The target was a Gfa-like protein from Pseudomonas batumici, possibly a single domain of it, and the binder was a 93-residue minibinder. The site spanned a patch of strands, the loops around it and neighbouring short helices.

Target sequence: MNNQTPHATGTCRCGQVTFETHCGPVITSACHCVGCQKMSSSAFSLTALFPAEGFVITQGIPVIGGLHGTTRHFFCPYCLTWLFTRPAGNEAYIGVRSSLLDNPEHYAPFMETWTREKLSWANTGALVSYEAFPEPQDYPALMAQFSQR

Starting binder sequence: MKNLSKKRKEELQKVLKQNPEMMPAMPMQMAMSPDNKHIESFGKYFYDKKGLSEEEVEDALEVLVDDNSEYLSEKDYQDMLKELRKYFKRKRQ

All structures and effects described here were computed from models of the interface, not measured. Each mutant was built on the template, meaning the best design up to that point, and compared with it. Edited residues always belong to the binder.

The first mutant was Glu21→Gln + Pro27→Lys + Lys49→Met. In helix 2, Glu21 lay against target Pro136 and Gln137, and Pro27 against target Pro87 and Asn90; Lys49 in helix 3 grazed target Gln137. Predicted binding was about the same, and the template was kept. Gln21 also reached target Pro140, while Lys27 gave up Pro87 but formed a backbone hydrogen bond with Asn90, so gains and losses may have cancelled.

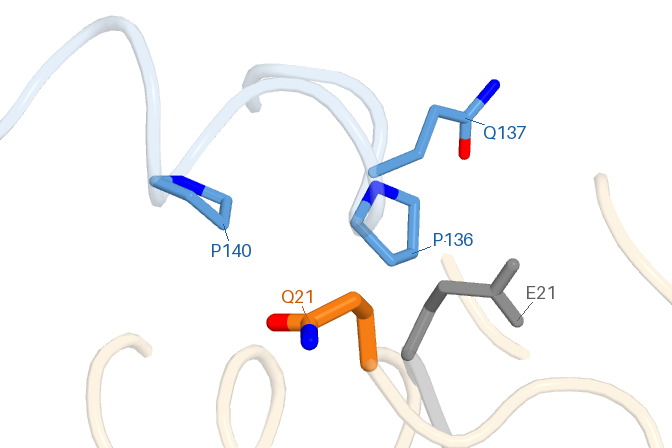
Glu21→Gln beside target Pro136, Gln137 and Pro140, with the old side chain gray, the new one orange and target residues blue. Dashes in these pictures mark polar contacts in a single prediction; some don't hold up in repeat predictions, and the text doesn't count them.

Lys37→Arg + Glu40→Asp + Arg90→Lys preserved every charge. In helix 3, Lys37 rested on target Cys33, Trp114 and Phe133 and formed a salt bridge with Glu117, while Glu40 touched target Trp114 and paired with Arg116. Binder Arg90 sat near that same positive arginine. The mutant was predicted to bind far worse and could not be placed reliably. Side-chain length and shape may matter here as well as charge, though no single edit could be blamed.

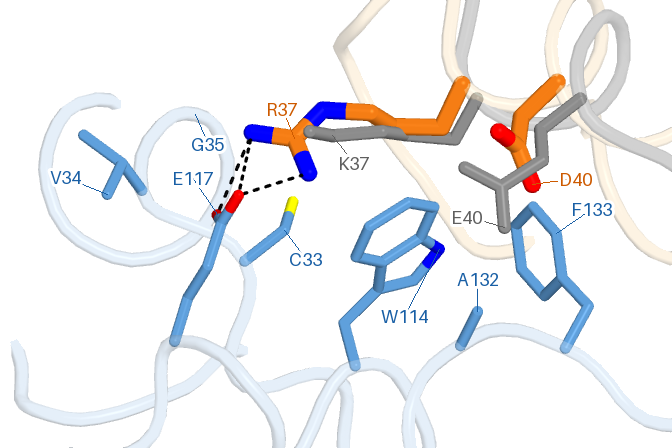
Lys37→Arg and Glu40→Asp near target Cys33, Trp114, Glu117 and Phe133.

Met22→Tyr replaced a helix 2 residue that touched target Pro136. The modelled complex was neither stabilized nor destabilized appreciably, and the edit was dropped. The tyrosine met the same proline, suggesting that either side chain could cover it.

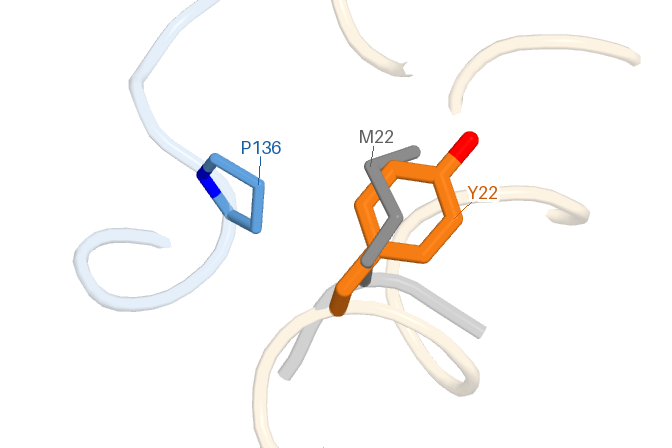
Met22→Tyr next to target Pro136.

Next came Gln29→Ile + Ala31→Met + Lys37→Tyr. Gln29 lay against target Phe133 and Tyr139, hydrogen bonding to the latter; Ala31 lightly touched a cluster including target Leu49, Thr85 and Gly95; and Lys37 held its salt bridge. These edits were predicted to destabilize the complex greatly, leaving no dependable binding pose. Lost polar partners or crowding at position 31 could each have been responsible.

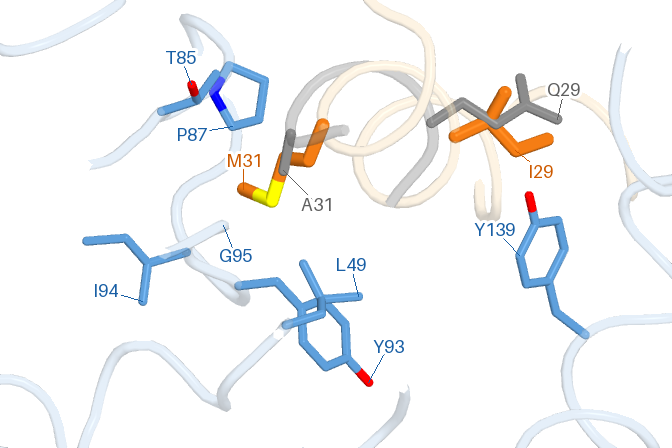
Ala31→Met and Gln29→Ile among target Leu49, Thr85, Pro87, Gly95 and Tyr139.

Tyr71→Gly removed a helix 4 ring that leaned on target Gly89. Predicted binding hardly moved, and the template stayed. Gly71 made a backbone hydrogen bond with target Arg72, which may have offset the loss of a modest contact.

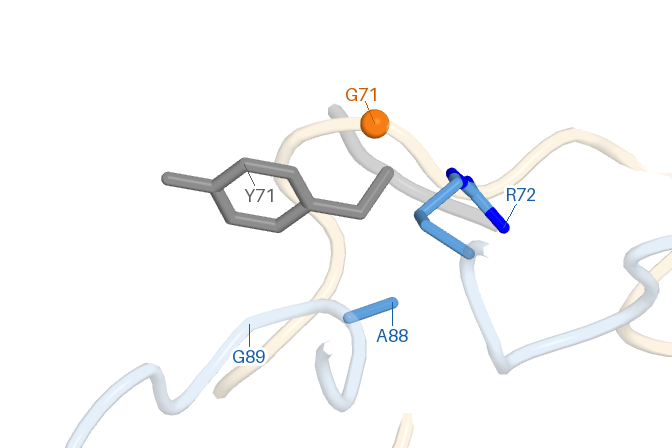
Tyr71→Gly near target Arg72, Ala88 and Gly89.

Ser33→Asn altered the loop after helix 2, where the serine only brushed target Cys33, Cys36, Thr71, His73 and Phe133. This mutant was predicted to bind worse and was discarded. Asn33 pressed against Phe133, and binder Pro34 gained contact with target Cys33. The added contacts did not explain the decline, although a larger polar group may have fitted this enclosed spot poorly.

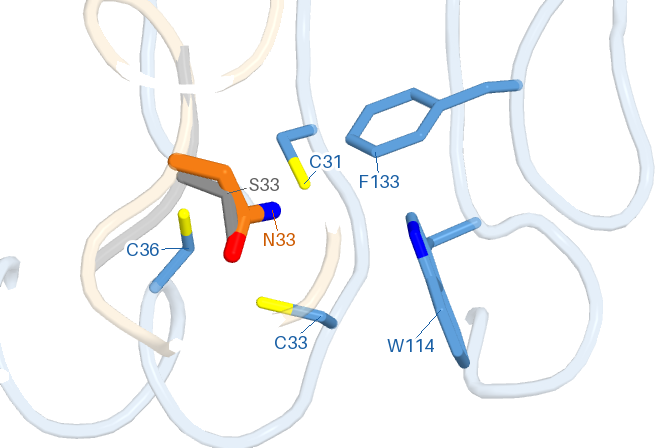
Ser33→Asn among target Cys31, Cys33, Cys36, Trp114 and Phe133.

Met28→Ile changed the helix 2 residue seated among target Leu49, Tyr93, Tyr139 and Met143. The edit was predicted to stabilize the complex, and the mutant became the template. Isoleucine kept the same partners, and binder Met32 additionally reached target Ser29. A branched, less flexible side chain probably filled this hydrophobic pocket at a lower cost in lost motion.

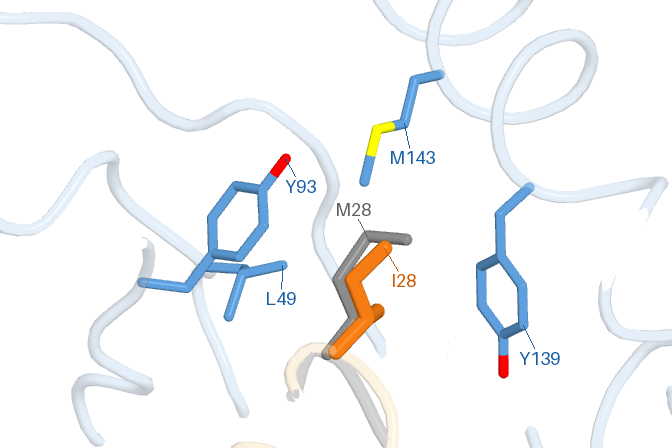
Met28→Ile surrounded by target Leu49, Tyr93, Tyr139 and Met143.

In Met30→Leu + Glu40→Leu, the methionine had lain across target Thr70, Thr71 and Pro87, and the glutamate had met target Trp114 and Arg116. Much worse binding was predicted, with no trustworthy arrangement of the chains. Leucine could not form the salt bridge at position 40, but a poor fit at position 30 was also possible.

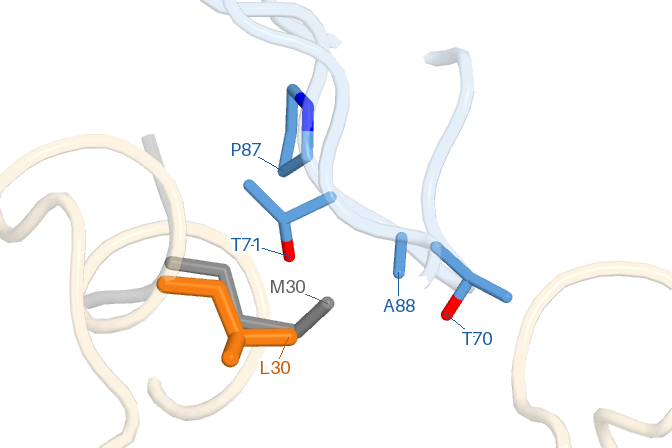
Met30→Leu beside target Thr70, Thr71, Pro87 and Ala88.

Lys44→Gln neutralized a helix 3 residue that formed a salt bridge with target Glu135. It was predicted to destabilize the complex and was not retained. Gln44 scarcely reached the glutamate, which paired with binder Lys49 instead. That substitute apparently did not make up for the original pair.

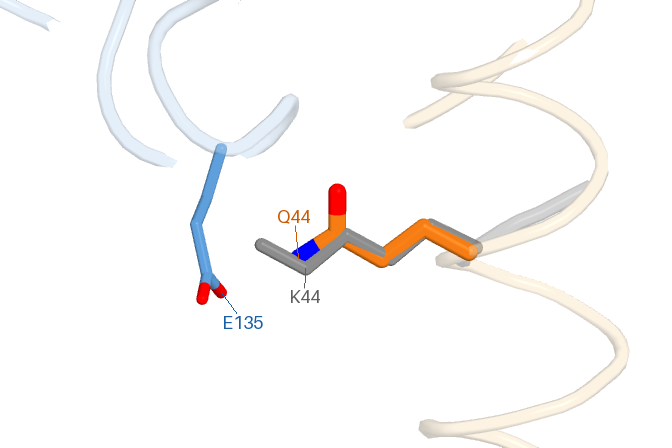
Lys44→Gln facing target Glu135.

Gln29→Leu + Lys37→Met + Asp76→Pro followed. Gln29 had touched target Phe133 and Tyr139, Lys37 had paired with target Glu117, and Asp76 in helix 5 had rested on target Gly69. Predicted binding was far worse, and the pose was uncertain. Methionine kept roughly the shape of lysine without its charge, and proline may have disrupted the helix, but the causes could not be separated.

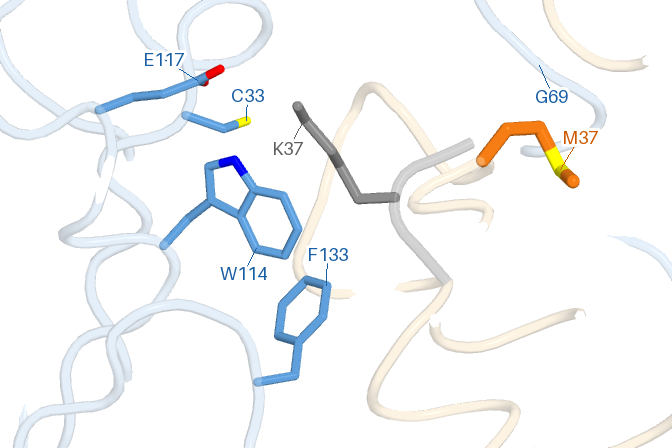
Lys37→Met near target Cys33, Trp114, Glu117 and Phe133.

Asp76→Gly alone removed the side chain facing target Gly69. A large destabilization of the complex was predicted, so the template stood. Gly76 made only faint contact, and binder Asn36 lost its hydrogen bond to target Thr70, although binder Asp35 gained one to the backbone of target Gly35. Glycine, like proline, is a poor helix former and may have loosened the binder's hold on this target loop.

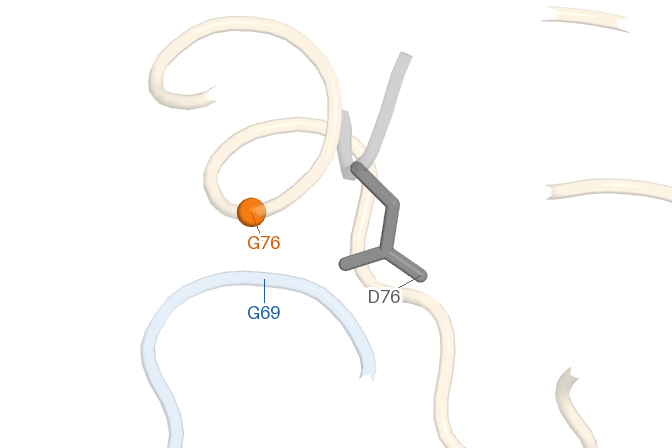
Asp76→Gly opposite target Gly69.

Pro27→Ala + Gln29→Glu edited helix 2, where the proline now touched target Asn90 and the glutamine lay on target Phe133 and Tyr139 without its earlier hydrogen bond. The mutant was predicted to bind better and replaced the template. Ala27 contacted target Pro87 as well as Asn90, and Glu29 hydrogen bonded to Tyr139. A carboxylate accepts readily from a tyrosine hydroxyl, and alanine suits a helix better than proline, so either edit may have helped.

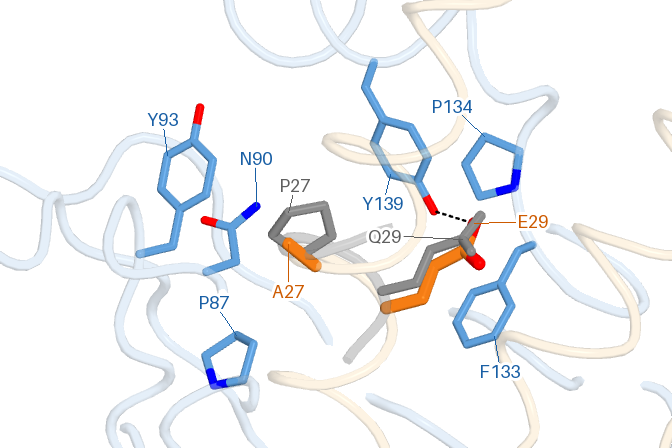
Gln29→Glu and Pro27→Ala near target Pro87, Asn90, Phe133 and Tyr139.

Pro24→Asp + Tyr47→His + Ala60→Leu changed residues in helices 2, 3 and 4, none of which had a lasting target contact. Together they were predicted to stabilize the complex, and all were carried forward. Asp24 lay against target Tyr93 and hydrogen bonded to it, whereas His47 and Leu60 stayed off the interface. The new bond was a plausible cause, but effects on the binder's own fold could not be excluded.

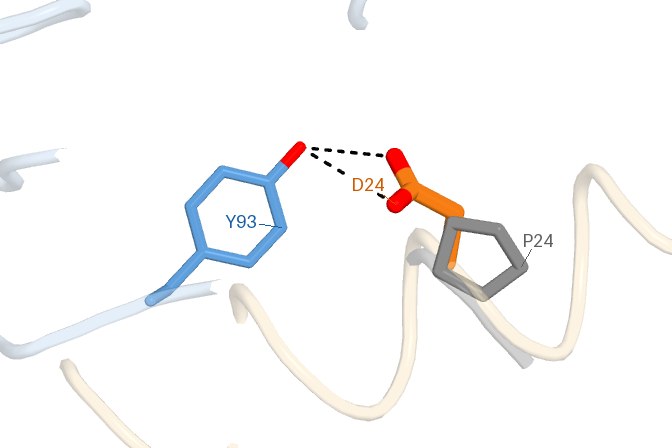
Pro24→Asp beside target Tyr93.

Asp48→Glu + Glu62→Gln + Tyr77→Phe involved residues in helices 3, 4 and 5 that made no consistent contact with the target. The mutant was predicted to bind about as well as the template and was set aside. The new residues also stayed clear of the target. Binder Asp24 lost its hold on target Tyr93, which cast doubt on how much that bond contributed.

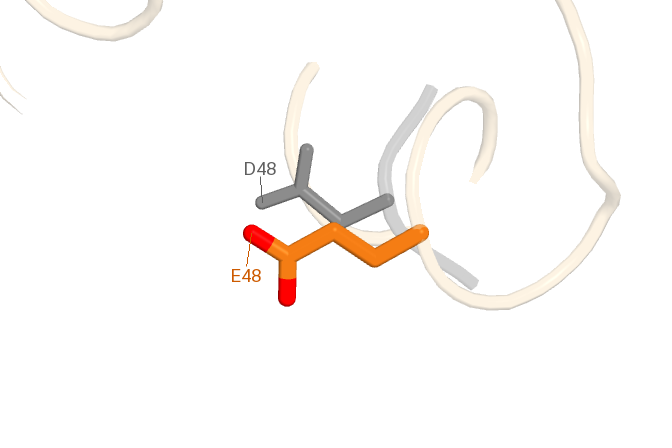
Asp48→Glu, with no target residue close enough to be drawn.

Lys17→Glu + Glu62→Gln altered charges in helices 1 and 4, at positions lacking a steady target partner. No real change in binding was predicted, and neither edit was kept. Both residues remained out of contact, probably too distant for their charges to matter.

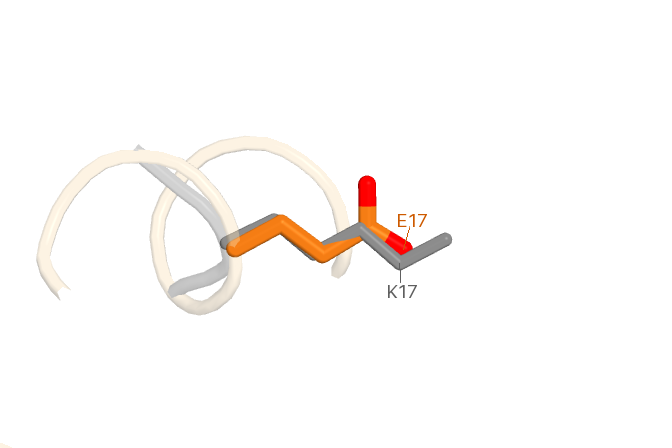
Lys17→Glu, with no target residue near enough to be shown.

Met23→Leu replaced a helix 2 residue that skimmed target Asn90. Predicted stability was essentially unchanged, as was the template. Leucine made the same marginal contact, suggesting a tolerant position, although binder Asp24 no longer packed against target Tyr93.

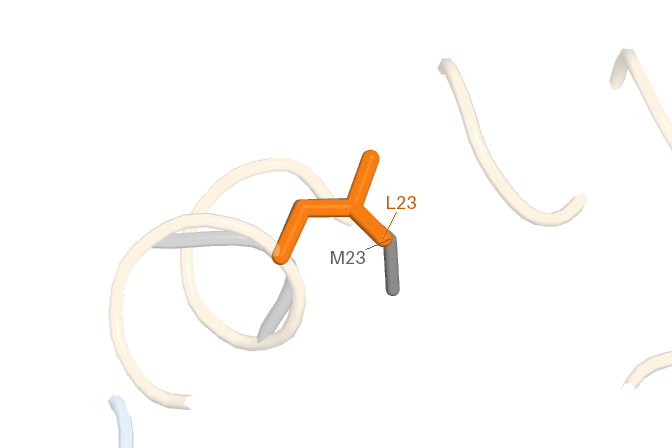
Met23→Leu, with no target residue within drawing distance.

The best design carried Pro24→Asp + Pro27→Ala + Met28→Ile + Gln29→Glu + Tyr47→His + Ala60→Leu. It was predicted to bind far better than the starting binder, with a confidently modelled interface.

Final binder sequence: MKNLSKKRKEELQKVLKQNPEMMDAMAIEMAMSPDNKHIESFGKYFHDKKGLSEEEVEDLLEVLVDDNSEYLSEKDYQDMLKELRKYFKRKRQ

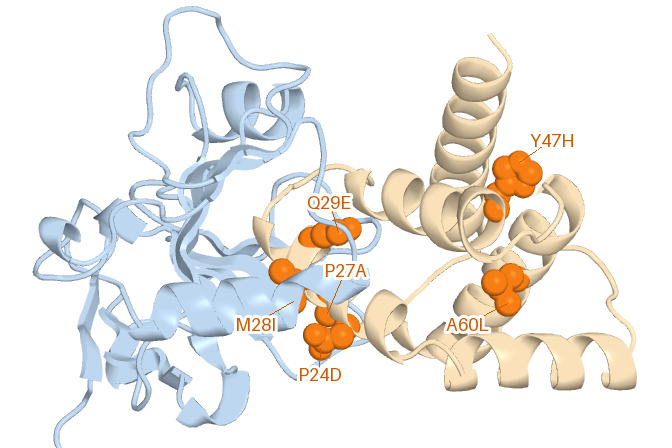
The whole final complex, with the target pale blue, the binder pale orange and side chains that differ from the start as orange spheres.

Overall, the predictions favored an interface centred on binder helix 2. Position 28 did best with a branched hydrophobic side chain among target Leu49, Tyr93, Tyr139 and Met143, supported by methionines at 30 and 32. Acidic residues at 24 and 29, facing target Tyr93 and Tyr139, and alanine at 27 appeared in improved designs, though never as lone edits. In helix 3, the models favored keeping binder Lys44 against target Glu135 and, on the evidence of combined edits only, Lys37 and Glu40 against target Glu117 and Arg116. They disfavored enlarging binder Ser33 to asparagine, placing helix-breaking residues at 76, and replacing the polar interface residues with hydrophobic ones in combination. Peripheral binder positions such as 22, 23 and 71 tolerated the changes tried but offered no predicted gain.